The target is Dirigent protein 1 from Arabidopsis thaliana: YSTTTPYQGYKPEKFTHLHFYFHDVISGDKPTAVKVAEARPTTTLNVKFGVIMIADDPLTEGPDPSSKEVGRAQGMYASTAMKDIVFTMVFNYVFTAGEFNGSTIAVYGRNDIFSKVRELPIIGGTGAFRFARGYALPKTYKIVGLDAVVEYNVFIWH

The starting design is a minibinder of 63 residues: SEEELVEAAFEAFFKMVSKMVNAVNGYADDSELTEEDRELRRALARYVFLRFIKDDVYYLINQ

Folding the sequences together gives this model.
């Protein structure tokens, strides 16, 4: 049920830079993110520790929501700090256009949305991104009411 | 008015957020932020407030 052969050396890895915009939409009649759990309401303002969201958010070439869709960010994020506003991100970024159509990258990271510099690790992937490693640099591009547009620069060794 | 109470709650929330973020980053106050960074912080705080906090405020007002 197994076969083992000696490893004889490394093949050159590929380096890929992806640039896209992530859209988290809760407004309107077709939201892409929904709250599925939260801690009890309190009598004092707090950081809303314990909120869990499920999301299927479009990834687009440009910041306009009508820009060409290149993938979906499918997963969850949760408020996981008691003394800061921080979201733990657990997502598969599924590509639906271009060279990487059908491939995915996996993110499990700490998103400190109030920080000027944010970094999320790439912990793996599928298809073209099998054994991928790297990192993503999200940057808030625009806030419109309840909705967020986040610019991503993603750097992948695969 | 209800709107005035909700806006006051946002201002209190924004003050709390600013204090927390400054403490986490080792800043004594907002003086290390550019005007652009201050505006972004306020926009992000309002985004969080509208999505996650506002309904709790309405609940408390209507008890």
């Amino acid at each position: 049920y197994s076969t083992t052969t000696p490893y004889q050396g490394y093949k050159p890895e590929k380096f890929t830079h992806l640039h896209f915009y992530f859209h988290d939409v809760i407004s309107g009649d077709k939201p892409t993110a929904v709250k599925v759990a939260e801690a009890r309401p309190t009598t004092t303002l707090n950081v809303k520790f314990g909120v869990i969201m499920i999301a299927d958010d479009p990834l687009t070439e440009g910041p306009d929501p009508s820009s060409k869709e290149v993938g979906r960010a499918q997963g969850m994020y949760a408020s996981t700090a008691m003394k800061d506003i921080v979201f733990t991100m657990v997502f598969n970024y599924v590509f639906t256009a271009g060279e990487f159509n059908g491939s995915t990258i996996a993110v499990y990271g700490r998103n400190d949305i109030f920080s000027k510099v944010r970094e999320l690790p790439i912990i793996g992937g599928t298809g073209a991104f099998r054994f991928a490693r790297g990192y993503a640099l999200p940057k808030t591009y625009k806030i419109v009411g309840l909705d967020a547009v986040v610019e991503y620069n993603v750097f992948i060794w695969h | 008015s209800e709107e005035e109470l909700v806006e006051a709650a946002f201002e209190a929330f924004f003050k709390m957020v600013s204090k927390m973020v400054n403490a986490v980053n080792g800043y004594a106050d907002d003086s290390e932020l550019t005007e652009e960074d201050r505006e972004l912080r306020r926009a992000l705080a309002r985004y969080v407030f509208l999505r996650f906090i506002k309904d709790d405020v309405y609940y408390l007002i209507n008890q």

The site spans target strands, which carry D24, V51, M53, Y77, F87 and I143, and loops, which carry L45, K48, K83, I85, F114 and L146. The binder's first helix lies against loops, while its second reaches both loops and strands. All structures here come from models, and the effects on binding are predicted from those models rather than measured.

Each design makes replacements in the reference, the best binder so far, which at first is the starting sequence.

## Positions 24 and 50

What does V24->R + L50->V do to the starting design? It scores about level with it. On helix 1, V24 only grazes target D84, whereas arginine forms salt bridges with target D84 and D112 but also approaches the like charge of target R110. On helix 2, the shorter V50 keeps target L146 and loses G145. Gains and costs may cancel, and neither replacement is kept.

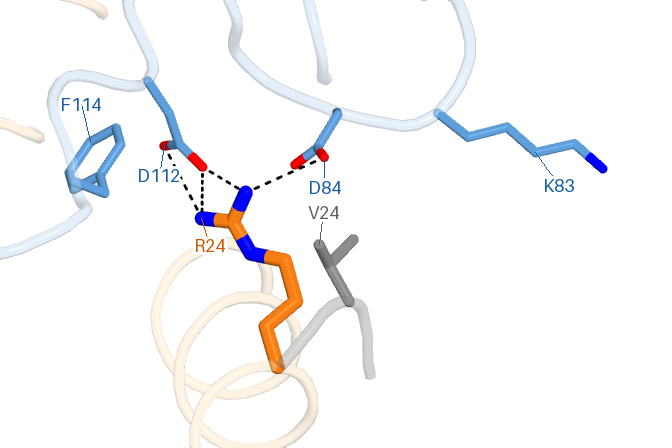
V24->R is shown with target K83, D84, D112 and F114, the old side chain in gray, the new one in orange and the target residues in blue. Dashes in these pictures mark polar contacts in a single prediction; a bond that most other predictions lack is treated as absent in the text.

## Positions 13 and 59

How does F13->H + Y59->W fare? The modelled interface is about as good as before, so the reference stays. F13 on helix 1 rests against the hydrophobic target residues L45 and I85, while the more polar histidine meets target N46 instead. Near the end of helix 2, tryptophan reaches target P41, where Y59 has no stable partner. That added packing may offset the loss at position 13.

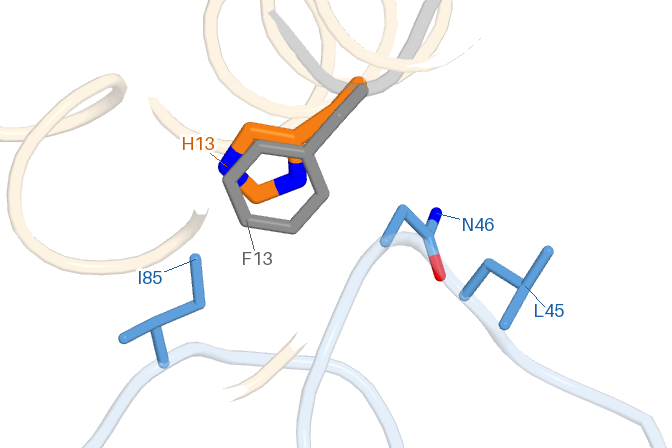
F13->H appears beside target L45, N46 and I85.

## Positions 13 and 51

Where does F13->Y + R51->M rank? It scores below the reference and is set aside. Tyrosine, like histidine, trades target L45 and I85 for N46. R51 on helix 2 makes a salt bridge with target D24 and a hydrogen bond to target Y77, and methionine gives up both, simply lying against target I26 and M53. Since a similar shift at position 13 is tolerated in the previous design, the lost polar bonds are the likelier cause.

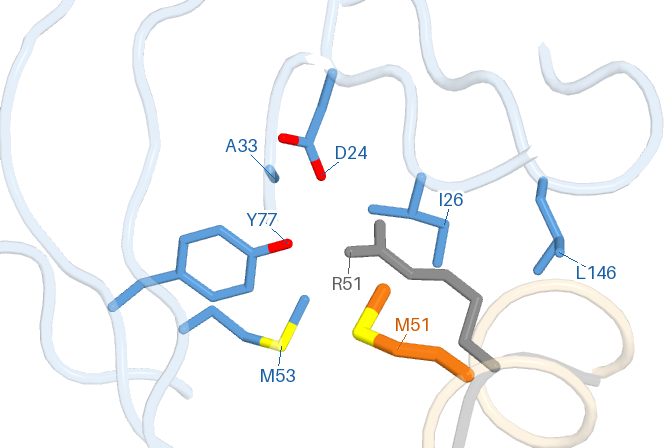
R51->M is drawn among target D24, I26, A33, M53, Y77 and L146.

## Positions 9 and 20

What follows from A9->D + M20->E, both on helix 1? The pair is expected to reduce affinity and is dropped. Aspartate loses the faint contact that A9 has with target L45. M20 lies against target V47 and K83, but glutamate leaves them and brings a negative charge near target D84. Repulsion in place of packing is a plausible explanation.

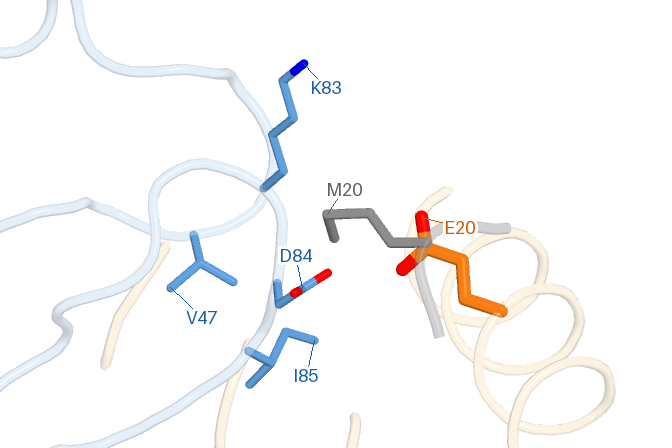
M20->E is shown near target V47, K83, D84 and I85.

## Positions 21 and 50

How does the model respond to V21->L + L50->T? The modelled interface deteriorates, and the reference stands. Binder position 21 touches target F114 with either side chain, while T50 keeps target L146 and exchanges G145 for I26. Elsewhere, binder L40 and L44 lose target T140 and I143, respectively. The bulkier leucine may disturb the fit, or threonine's hydroxyl may suit its hydrophobic neighbours poorly, given that the similarly sized valine is tolerated there.

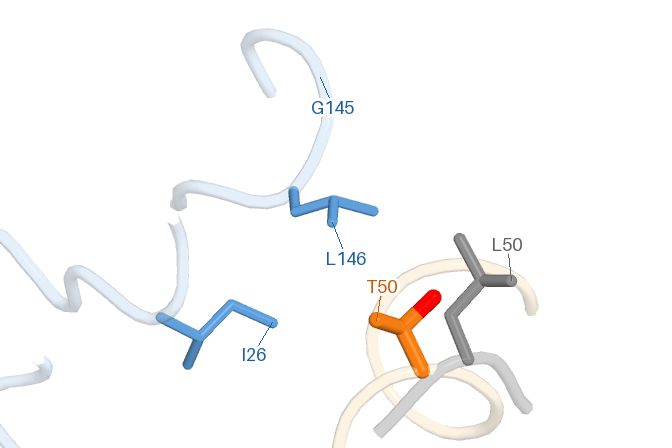
L50->T appears with target I26, G145 and L146.

## Positions 47 and 53

What happens with Y47->T + I53->Q on helix 2? This design scores far below the reference and is discarded. Y47 hydrogen-bonds to target D24 and covers target I143, L146, D147 and A148, while I53 leans on target K48. The altered binder cannot be placed reliably, so its contacts are unknown. Threonine is probably too small and polar for the largely hydrophobic patch under the tyrosine, though glutamine may contribute too.

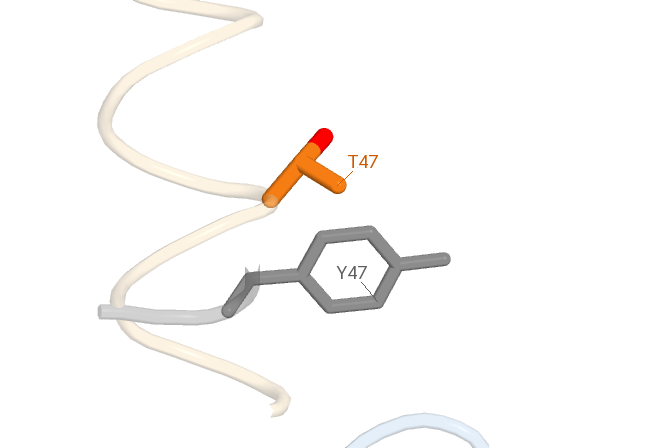
Y47->T is shown with the old binder laid onto the new pose, and no target residue is near enough to draw.

## Positions 13, 51 and 60

What is the effect of F13->W + R51->W + L60->N? Predicted affinity is essentially unchanged, and the reference remains. W13 keeps target I85 and bonds to the backbone of target N46. W51 loses the salt bridge with target D24, but retains the hydrogen bond to Y77 and spreads over target I26, A33, V34 and M53. Where L60 only touches target T43, asparagine adds bonds to the backbone of T42 and T43. Together these contacts may make up for the missing salt bridge.

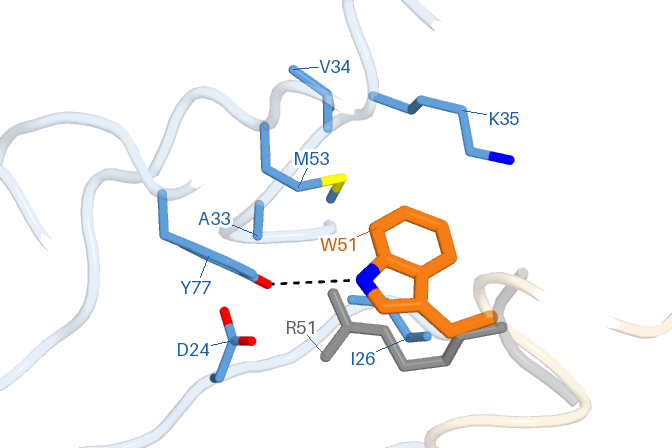
R51->W is drawn with target D24, I26, A33, V34, K35, M53 and Y77.

## Positions 17 and 45

How does V17->M + A45->K compare? It scores much like the reference and is not adopted. On helix 1, V17 touches target I85 and F114, and methionine keeps only F114. On helix 2, lysine meets that same ring as alanine does, perhaps through its hydrocarbon stem. The binder shifts, with M20 losing target V47 and K83 and N25 gaining bonds to the target backbone at F114 and K116, apparently an even exchange.

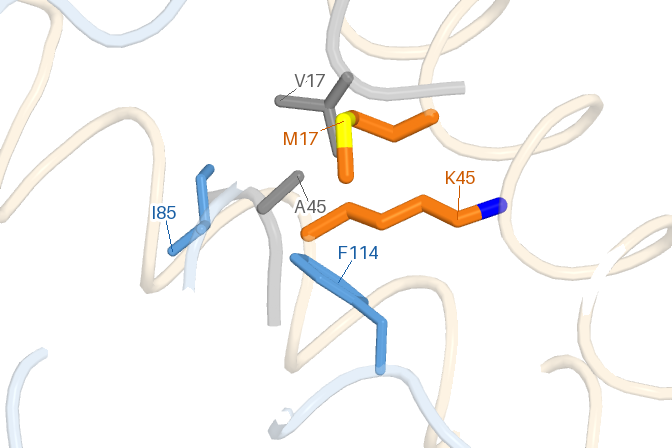
V17->M + A45->K is shown against target I85 and F114.

## Positions 45 and 52

What comes of A45->I + F52->T? The modelled interface deteriorates sharply, leaving the reference in place. A45 sits against target F114, and F52, also on helix 2, lies among target K48, V51, M53 and F87. The new design yields no dependable pose. Taking a large ring out of that mostly hydrophobic cluster is the likely cost, although branched isoleucine might fit poorly where flexible lysine is tolerated.

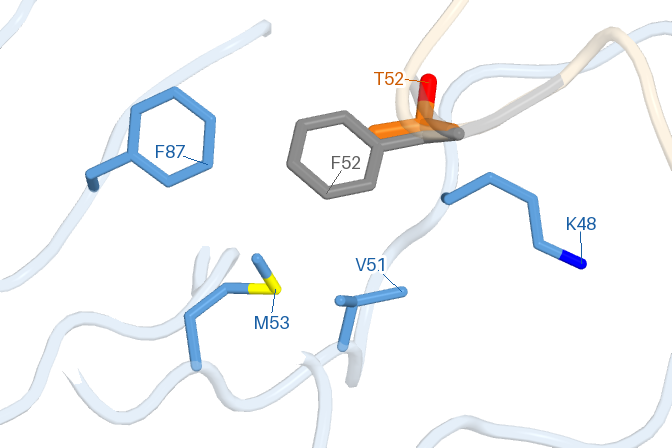
F52->T appears with target K48, V51, M53 and F87.

## Positions 20 and 37

Where does M20->K + D37->E land? It scores above the starting design and becomes the reference. Lysine exchanges methionine's packing against target V47 and K83 for a hydrogen bond to the K83 backbone. A positive charge may also suit the loop bearing target D84 better than the glutamate tried earlier. On helix 2, E37 loses the salt bridge that D37 makes with target K116 and finds no lasting partner. Lysine therefore seems the likelier contributor, but it is not tested alone.

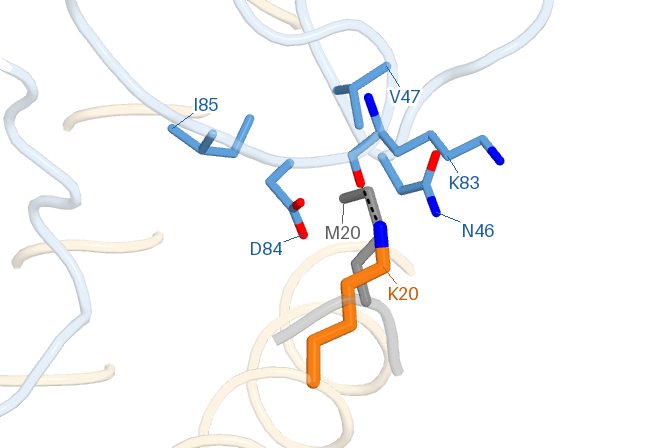
M20->K is shown beside target N46, V47, K83, D84 and I85.

## Positions 43 and 52

What does A43->Y + F52->E do to this reference? It is expected to reduce affinity greatly, and neither replacement is kept. In the reference, A43 on helix 2 touches target I143, and F52 meets target K48, V51 and F87. The new binder's placement is too uncertain to read contacts from. Burying a charge in that hydrophobic cluster should be costly, and tyrosine may crowd position 43. Both designs lacking F52 fall far behind, which suggests that its ring matters.

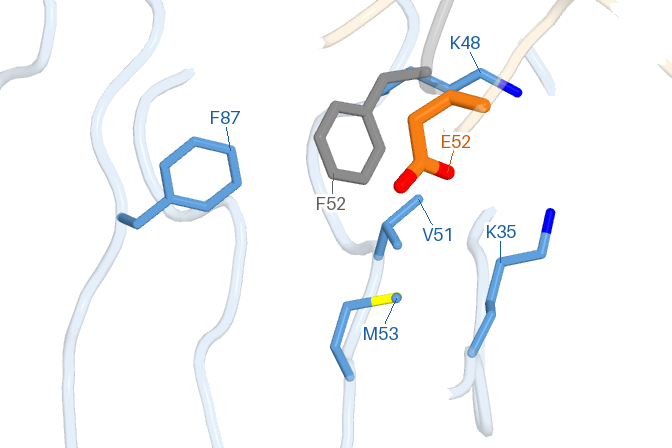
F52->E is drawn among target K35, K48, V51, M53 and F87.

## Positions 12 and 21

How does A12->D + V21->A on helix 1 turn out? The modelled interface improves, and both replacements pass into the reference. Position 12 has no persistent target contact before or after, and alanine touches target F114 as valine does, so the direct contacts do not explain the result. Nearby, binder V24 and N25 gain target S115, and N25 bonds to the backbone of target F114. A smaller residue at 21 may let the helix settle against this loop, consistent with the poorer result for the design carrying leucine.

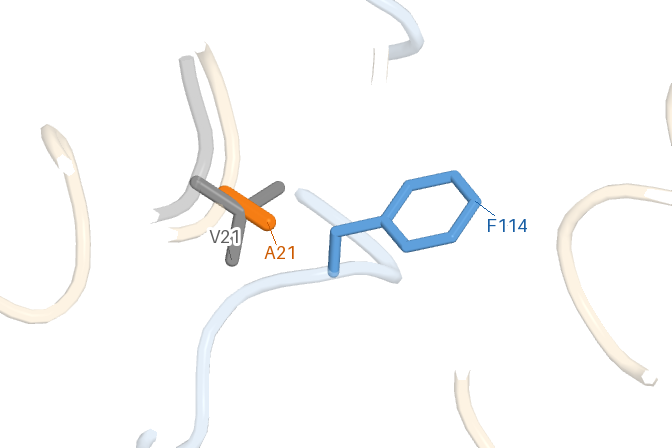
V21->A is shown next to target F114.

## Positions 17, 47 and 60

What results from V17->L + Y47->M + L60->H? The combination is expected to enhance affinity and becomes the reference. Leucine keeps valine's contact with target F114. Methionine loses tyrosine's hydrogen bond to target D24 and its contact with D147, yet still covers I143, L146 and A148, suggesting that hydrophobic reach is what position 47 needs. L60 only brushes target T42 and L45, whereas histidine rests against T42, T43 and L45 and bonds to the T42 backbone. That is the most visible gain, though the credit cannot be divided among the three.

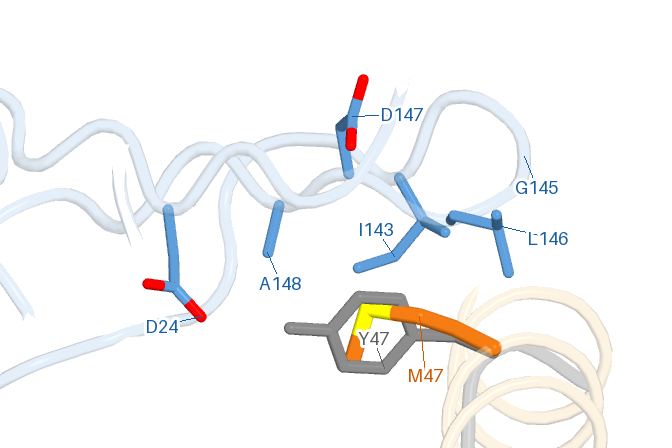
Y47->M appears with target D24, I143, G145, L146, D147 and A148.

## Positions 13, 24 and 27

How does F13->L + V24->S + Y27->Q fare? It scores far below the reference and is not kept. In the reference, F13 lies against target N46 and I85, V24 meets target S115, and the binder's loop residue Y27 skims target K116. No trustworthy pose emerges after the change. Leucine is the only non-aromatic residue tried at 13, so a ring may be important there, but the other two replacements could also be responsible.

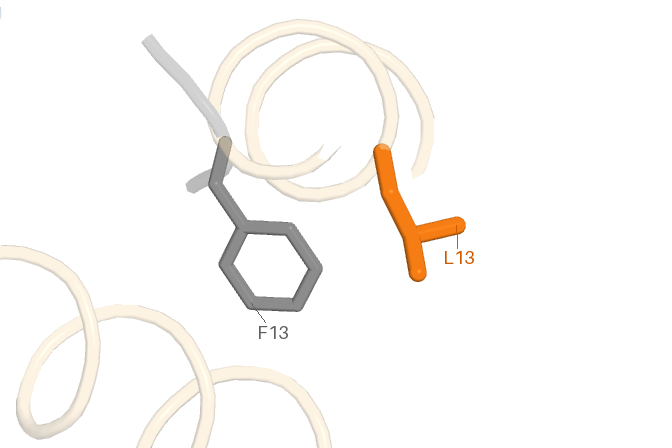
F13->L is shown with the old binder superimposed on the new pose, with no target residue close enough to draw.

## The design and its site

The best design carries A12->D + V17->L + M20->K + V21->A + D37->E + Y47->M + L60->H. It scores far above the start, and its interface is predicted with confidence.

Its sequence is: SEEELVEAAFEDFFKMLSKKANAVNGYADDSELTEEERELRRALARMVFLRFIKDDVYYHINQ

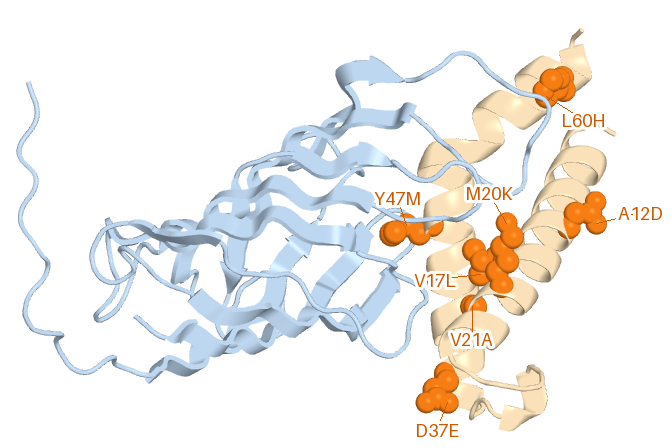
The whole final complex shows the target in pale blue and the binder in pale orange, with side chains that differ from the start as orange spheres.

On binder helix 2, the predictions favor a hydrophobic face with F52 against target V51, M53 and F87, a large residue such as methionine at 47 over target I143, L146 and A148, and L44 and V48 beside target F114. They also favor a residue at 51 that can hydrogen-bond to target Y77, as arginine does while pairing with target D24, and one at 60 that both packs and bonds to the loop at target T42.

On helix 1, the preferred designs have an aromatic ring at 13, a hydrophobic residue at 17, lysine at 20, a small residue at 21, and N25 bonding to the target backbone. Since every replacement is tested alongside others, the cautions are inferences: avoid small polar or charged residues at 47 and 52, a purely nonpolar side chain at 51, a polar one at 50, and a negative charge facing target D84.